# Designing a nanobody against an Arthrobacter helix-turn-helix domain

This site on a Cro/C1-type HTH DNA-binding domain-containing protein from an unclassified Arthrobacter poses a mixed chemical problem. Its largely helical surface sets methionines and branched hydrophobic residues beside histidines and charges of both signs, so a binder must cover nonpolar patches without stranding polar neighbours.

Target sequence: MNKEPAQADNSADVEIADRIMHAMIVKGVNLKALSAETDISYSTLRRSLHQTRDDRRSFSIQELCRIAGALNTPASTLLPDDMAVRSAA

Starting nanobody: EVQLVESGGGVVQPGGSLRLSCVASRIIVSISVMAWYRQTPGNQRDWLATITSSGTLFYADSVKGRFTVSRDNAKNTVYLQMNSLRPEDTALYYCRDFLYDYWGQGTLVTVSS

Folding the sequences together gives this model.
Amino acid sequence: MNKEPAQADNSADVEIADRIMHAMIVKGVNLKALSAETDISYSTLRRSLHQTRDDRRSFSIQELCRIAGALNTPASTLLPDDMAVRSAA
Amino acid sequence: EVQLVESGGGVVQPGGSLRLSCVASRIIVSISVMAWYRQTPGNQRDWLATITSSGTLFYADSVKGRFTVSRDNAKNTVYLQMNSLRPEDTALYYCRDFLYDYWGQGTLVTVSS
């Protein structure tokens, strides 16, 4: 049985999804509009943002970049602080 | 099927407080992104507050410091505590499951002398 160190990975995936959804809310972008702008299917986005243990799915780096572009925000704003690139140095 | 039922609205004087409740069925609040909105006649629904599945809280600038979103996972309920209410807070208040785009029917808050 592969015991993932998944609580950290799972927690990060949940927070990334939360940050994406918050940015969507603030910018008035619904899931259909995000799908159209990113060219990621509506069902894929919904599944990736849904936070069940059975459906854990990480966004790829390419997907995160497309989402950040669609939301006109740096990709680092979509990552938890402990995973975000601390590029000030 | 999913239902979101808001309650706790009413008439209150300026400076007063109210706590709104949103009871959910057939979704699990603790793993959902739940948000509160309000709407005045002739306007779009305005976002107010969000509680994420991780418990992270987000607020619109217009209500930050006065409103608090919280949840009781055992009761499958989301709350909006509204303090220091002003006449401009008069509106129909909605809760929303953002991911599945479910909305409640709303609860009316009137702030007047």
């Amino acid at each position: 049985m592969n015991k993932e160190p998944a609580q950290a990975d799972n927690s990060a995936d949940v927070e990334i999804a939360d940050r994406i959804m918050h940015a969507m809310i603030v910018k008035g972008v619904n899931l259909k509009a995000l799908s159209a702008e990113t060219d990621i299917s509506y069902s894929t986005l919904r599944r990736s943002l849904h936070q069940t243990r059975d459906d854990r799915r990480s966004f790829s780096i390419q997907e995160l970049c497309r989402i950040a572009g669609a939301l006109n925000t740096p990709a680092s704003t979509l990552l938890p602080d402990d995973m975000a690139v601390r590029s000030a140095a | 099927e999913v239902q979101l039922v808001e309650s706790g609205g009413g008439v209150v004087q300026p400076g007063g407080s109210l706590r709104l409740s949103c009871v959910a069925s057939r979704i699990i609040v603790s793993i959902s992104v739940m948000a509160w909105y309000r709407q005045t006649p002739g306007n779009q629904r305005d976002w107010l507050a969000t509680i994420t599945s991780s418990g992270t809280l987000f607020y619109a600038d217009s209500v930050k410091g006065r409103f608090t979103v919280s949840r009781d996972n055992a009761k499958n309920t989301v709350y909006l505590q509204m303090n220091s209410l002003r006449p401009e807070d008069t509106a129909l208040y909605y809760c929303r499951d953002f991911l599945y785009d479910y909305w409640g029917q709303g609860t009316l808050v009137t702030v007047s002398s």

All structures and outcomes here were computed, and none was measured in an experiment. Numbering is sequential along each chain, without an antibody scheme. Every swap was made in the nanobody and judged against the parent, the best design up to that point.

## Round 1: Ile31Glu and Ser53Ala

Ile31 in CDR1 grazed the target's Gln51 and Thr52, while Ser53 in CDR2 hydrogen-bonded to its Asp18. Together the swaps were predicted to stabilize the complex, and both entered the parent. Glu31 made backbone hydrogen bonds with the target's His50 and Thr52, and Ala53 rested against that threonine. Anchoring this target loop may have helped, though neither swap was tested alone.

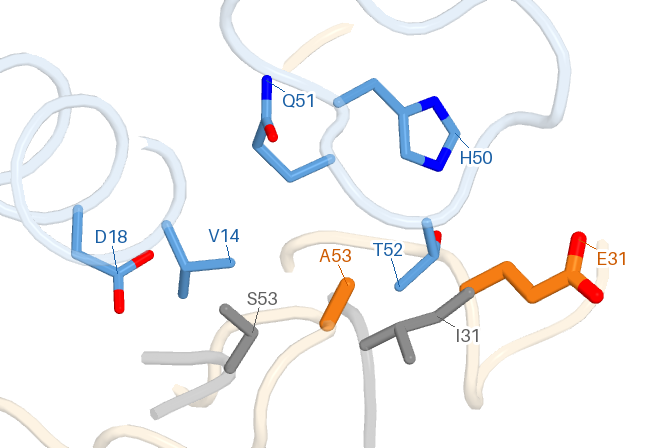
Ile31Glu and Ser53Ala, with old side chains gray, new ones orange, and target residues including Asp18, His50 and Thr52 blue. Throughout, dashed lines are the polar contacts of just the one model drawn; the description keeps to bonds found in a majority of the models.

## Round 2: Tyr100Arg

Tyr100 in CDR3 lay against the target's Arg46 and His50 and hydrogen-bonded to His50 and Arg53. The modelled interaction was essentially unchanged, so the parent stayed. Arg100 found no stable partner, suggesting that the tyrosine's contacts were dispensable or offset by shifts elsewhere.

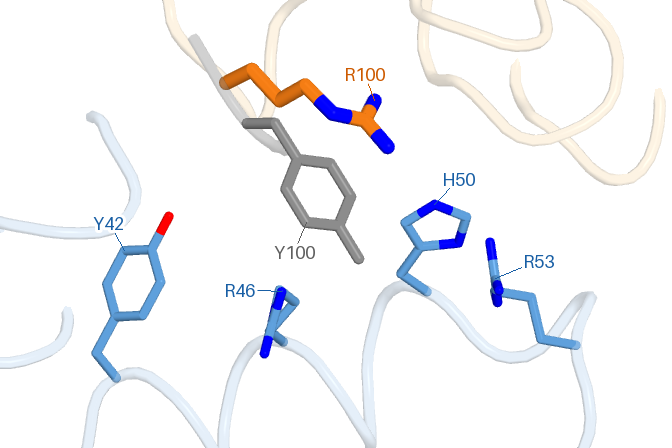
Tyr100Arg with target Arg46, His50 and Arg53.

## Round 3: Phe58Tyr and Tyr100Arg

The same CDR3 swap was paired with one at Phe58 in CDR2, which touched the target's Asp18 and His22. The predicted effect was neutral, and neither was kept. Tyr58 retained only His22, while Arg100 sat near the like-charged Arg46. Both seemed tolerable, unless their effects cancelled.

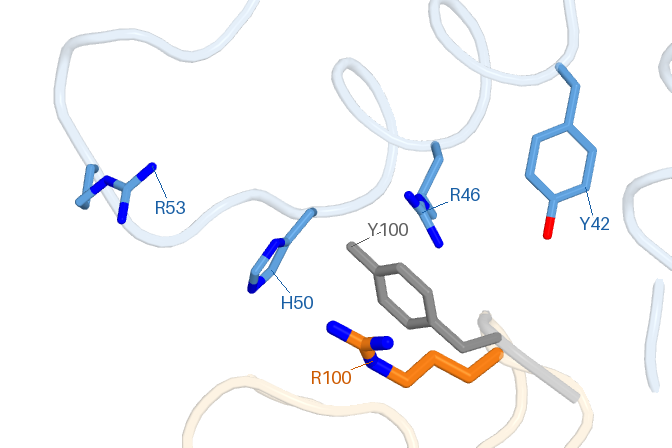
Tyr100Arg with target Tyr42, Arg46, His50 and Arg53.

## Round 4: Phe58Tyr and Leu99Ser

Phe58 lay against the target's Asp18 and His22, and Leu99 in CDR3 against its Met21, Leu49 and His50. The pair was predicted to destabilize the complex and was dropped. Tyr58 still met His22, but Ser99 only skimmed Leu31, Tyr42 and His50. Lost hydrophobic burial was a plausible cause, though the serine was not tested separately.

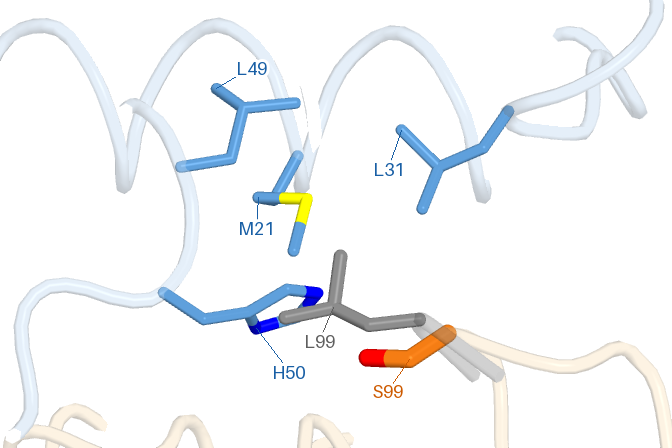
Leu99Ser with target Met21, Leu31, Leu49 and His50.

## Round 5: Phe58Ile

A branched aliphatic chain replaced the ring touching the target's Asp18 and His22. This brought a predicted loss, and Phe58 stayed. Ile58 kept only His22, but so had tyrosine in the neutral third round, so a flat ring may simply suit the histidine better.

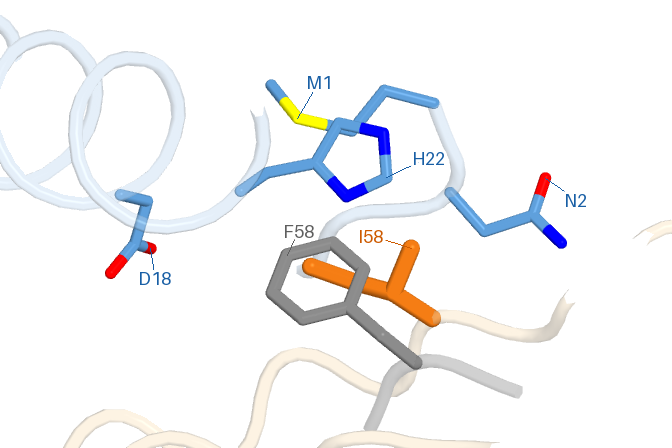
Phe58Ile with target Asp18 and His22.

## Round 6: Thr52Asp

The nanobody's Thr52, in CDR2, rested against the target's Asp18. The modelled interaction got weaker, and the swap was discarded. Asp52 put one carboxylate beside another, and the binder's Thr56 and Phe58 both lost contact with Asp18. Repulsion probably disturbed this cluster.

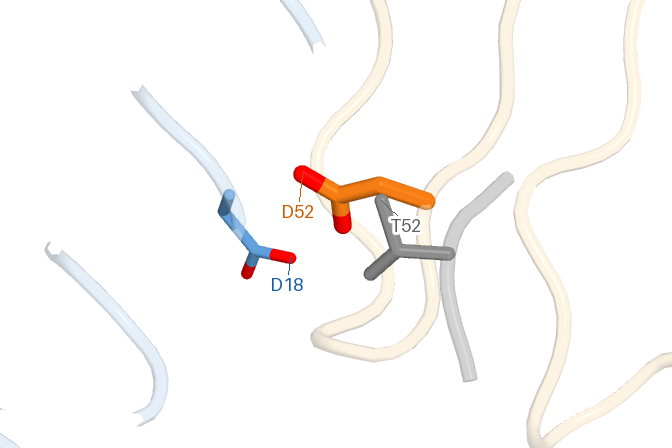
Thr52Asp with target Asp18.

## Round 7: Ser32Gly and Ser54Asp

Ser32 in CDR1 brushed the target's His50, and Ser54 in CDR2 hydrogen-bonded to its Asp18. The predicted effect was negative, leaving the parent unchanged. Gly32 had no lasting contact, while Asp54 touched Val14 and faced Asp18 with like charge. Trading a hydrogen bond for repulsion seemed costly, but glycine's flexibility could also have contributed.

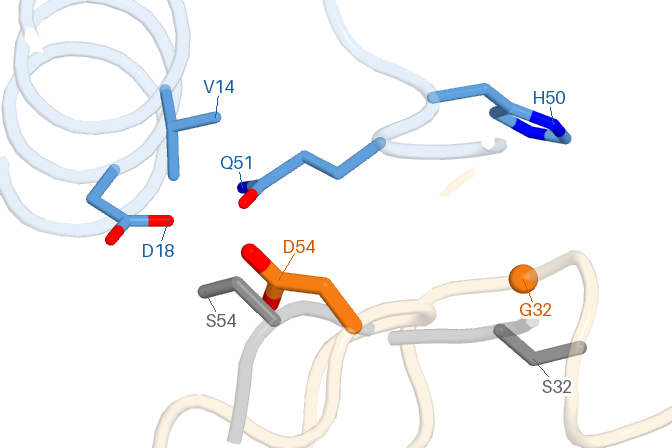
Ser32Gly and Ser54Asp with target Val14, Asp18 and His50.

## Round 8: Thr52Tyr

A large aromatic replaced the threonine beside the target's Asp18. This variant was expected to be a weaker binder and was set aside. Tyr52 reached Asp18, Met21 and His22 and hydrogen-bonded to the His22 backbone, but the binder's Leu99 lost Leu49. The extra bulk may have shifted how the nanobody sat.

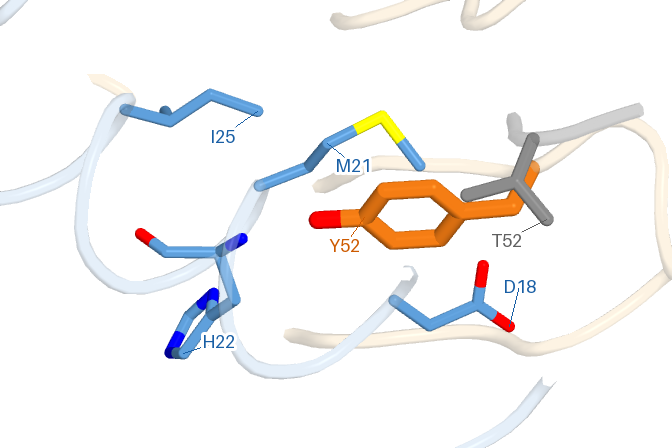
Thr52Tyr with target Asp18, Met21 and His22.

## Round 9: Leu99Val

Leu99, in contact with the target's Met21, Leu49 and His50, was shortened by a carbon. A predicted loss followed, so leucine remained. Val99 gave up that packing, and neither its backbone hydrogen bond with Tyr42 nor a new bond from the binder's Asp101 to Asn30 compensated. Like serine, valine probably lacked the reach.

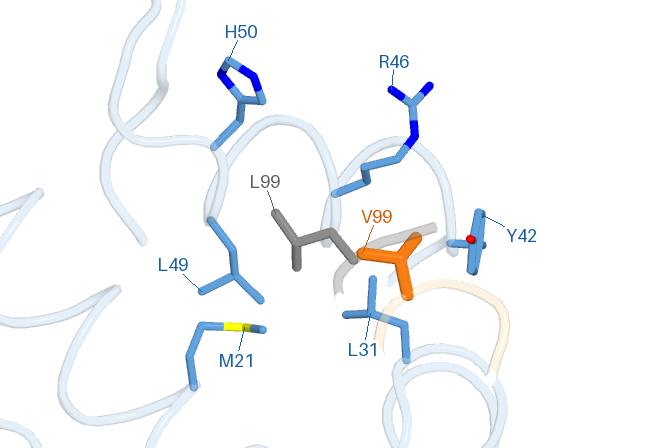
Leu99Val with target Met21, Tyr42, Leu49 and His50.

## Round 10: Ser54Asn

Ser54, hydrogen-bonded to the target's Asp18, became a larger neutral donor. The swap was predicted to destabilize the complex and was not kept. Asn54 preserved the bond and added contact with Val14, so its contacts did not explain the loss.

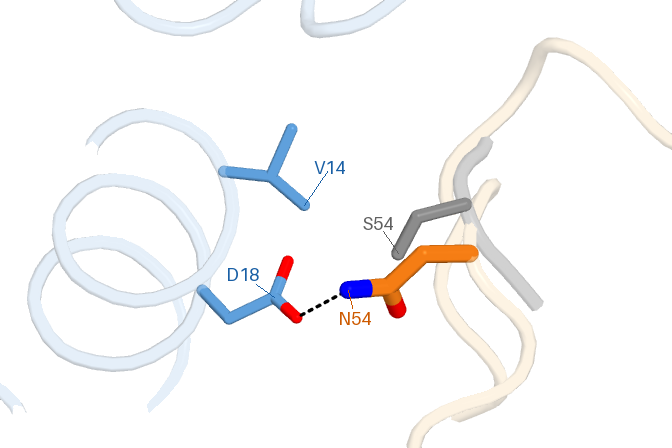
Ser54Asn with target Val14 and Asp18.

## Round 11: Thr52Arg

A positive charge replaced the threonine resting on the target's Asp18. The modelled interaction weakened, and threonine stayed. Arg52 formed a salt bridge with Asp18, bonded to its backbone and reached Met21, yet the binder's Thr56 and Phe58 lost their Asp18 contacts. With acid, aromatic and base all disfavored, this position appeared to need something small and neutral.

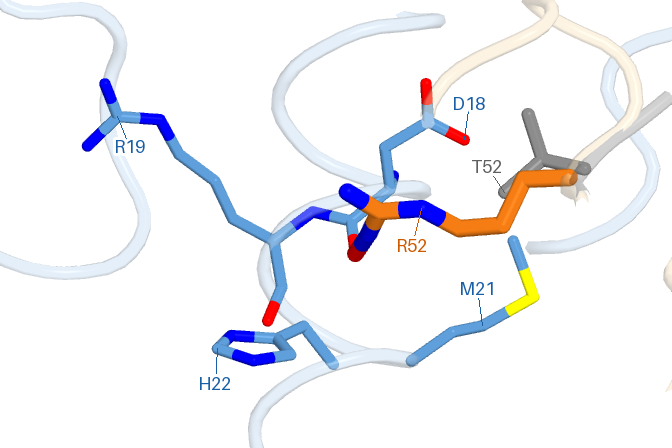
Thr52Arg with target Asp18, Met21 and His22.

## Round 12: Thr50Ile and Phe58Tyr

In CDR2, Thr50 touched the target's Ile25, and Phe58 its Asp18 and His22. The combination gave a predicted gain and became the parent. Ile50 lay against Ile25, and Tyr58 against His22. Replacing a hydroxyl with hydrocarbon beside Ile25 plausibly improved burial, although the two swaps' shares remained unresolved.

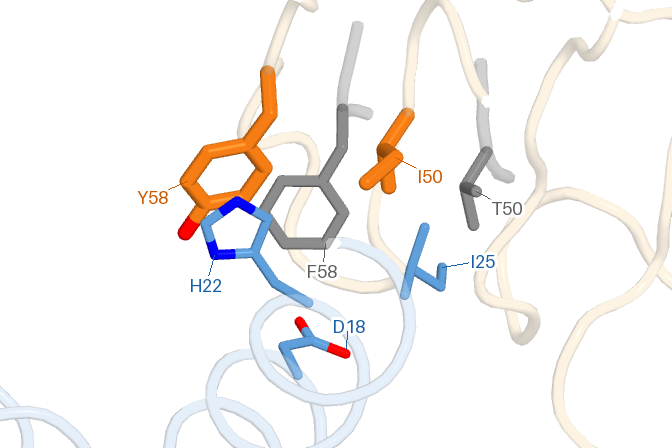
Thr50Ile and Phe58Tyr with target Asp18, His22 and Ile25.

## Round 13: Leu99Val

In this parent, Leu99 touched the target's Met21, Arg46, Leu49 and His50. The predicted effect was again negative, and leucine was retained. Val99 reached only His50, and the binder's Tyr100 lost its hydrogen bond to that residue, supporting the inference that length mattered here.

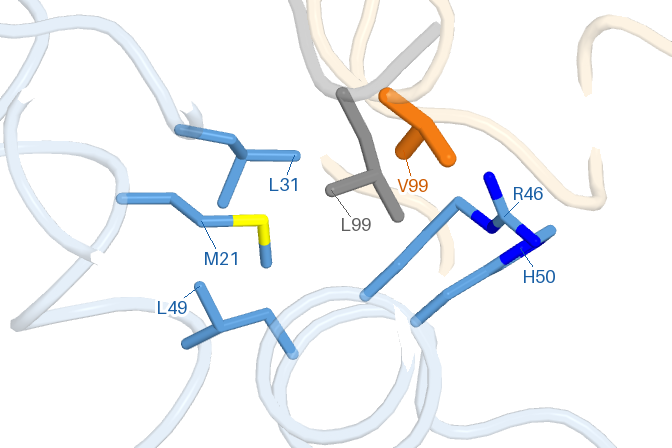
Leu99Val with target Met21, Arg46, Leu49 and His50.

## Round 14: Tyr100Arg

Tyr100 still lay against the target's Arg46 and His50, hydrogen-bonding to His50 and Arg53. This time the modelled interaction got stronger, and Arg100 joined the parent. It lost those contacts and sat near the like-charged Arg46, which offered no explanation. Given the earlier neutral results, the benefit may have depended on the revised CDR2.

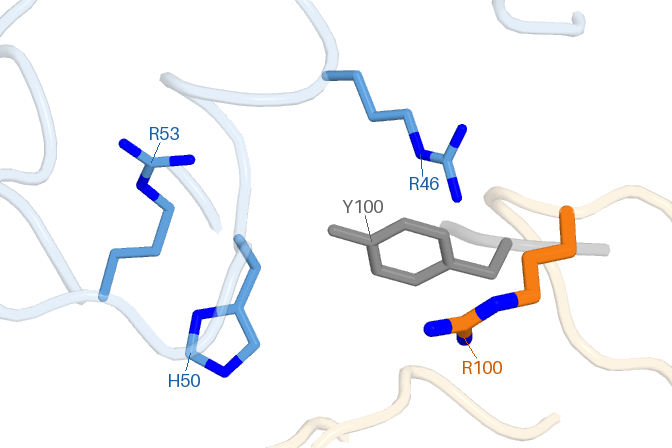
Tyr100Arg with target Arg46, His50 and Arg53.

## Round 15: Thr52Asp and Asp101Glu

The binder's Thr52 now hydrogen-bonded to the target's Asp18 as well as touching it, while Asp101 in CDR3 grazed Asn30. The variant was expected to be a much weaker binder and was rejected. Glu101 bonded to Tyr42, but Asp52 confronted Asp18, Thr56 lost its bond there, and Ile50 left His22. Repulsion was a likely contributor, as in round 6, though Glu101's part was unknown.

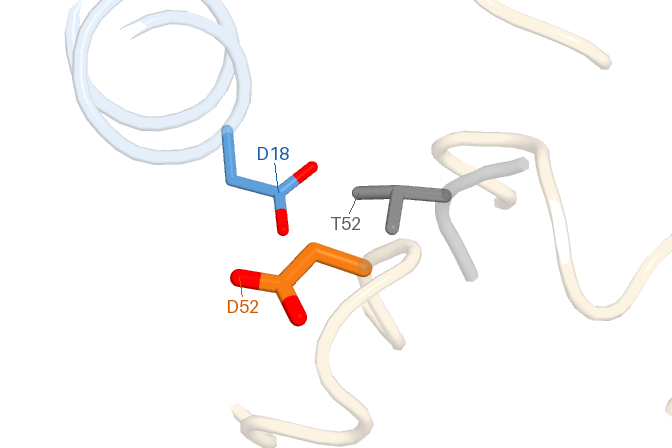
Thr52Asp with target Asp18.

## Round 16: Thr56Lys and Tyr58His

In CDR2, Thr56 hydrogen-bonded to the target's Asp18, and Tyr58 lay against its His22. The result was a large predicted loss, and the parent stood. Lys56 formed a salt bridge with Glu15, and His58 bonded to Asp18 while keeping His22. However, the binder's Thr52 lost Asp18 and Ile50 lost His22, suggesting that the new polar pairings displaced a better arrangement.

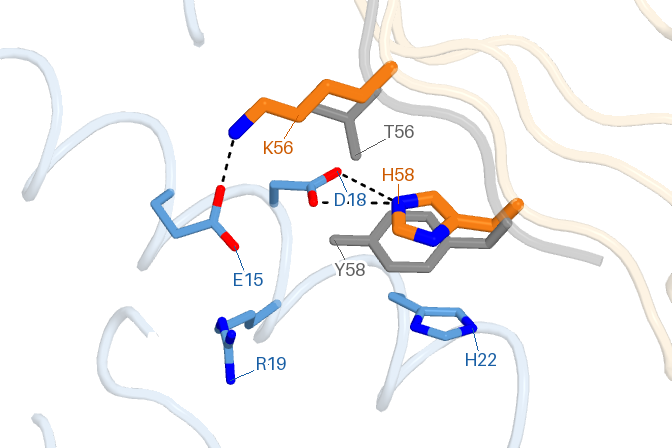
Thr56Lys and Tyr58His with target Glu15, Asp18 and His22.

## The final design and what the target wants

The best design came from round 14 and carried Ile31Glu, Thr50Ile, Ser53Ala, Phe58Tyr and Tyr100Arg. It was expected to be a much stronger binder than the start, with a confidently modelled interface.

Final nanobody: EVQLVESGGGVVQPGGSLRLSCVASRIIVSESVMAWYRQTPGNQRDWLAIITASGTLYYADSVKGRFTVSRDNAKNTVYLQMNSLRPEDTALYYCRDFLRDYWGQGTLVTVSS

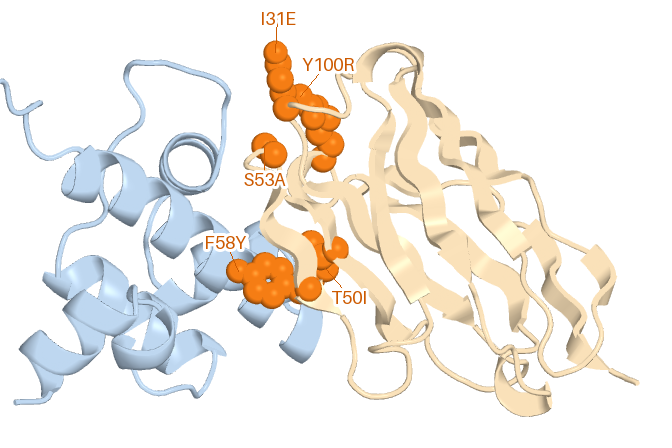
The final complex, with the target pale blue, the nanobody pale orange and changed side chains as orange spheres.

The predictions favored hydrophobic cover along the target's Met21–Val26 stretch, supplied by the binder's Val33, framework Trp47, Ile50 and Phe98; of these, only position 50 was varied. They also favored phenylalanine or tyrosine at binder position 58 against His22, and leucine at 99 to reach Met21, Leu31, Leu49 and His50.

The target's Asp18 was best served in the models by small, neutral hydroxyl side chains: the binder's Thr52, Ser54 and Thr56. Glu31, Ala53 and Arg100 accompanied predicted gains but made no clear favorable contact in the final model, so they are less certain guides.

The predictions argued against acids beside Asp18, bulk at binder positions 52 and 54, a shorter side chain at 99, and salt bridges gained at the expense of the existing Asp18 contacts.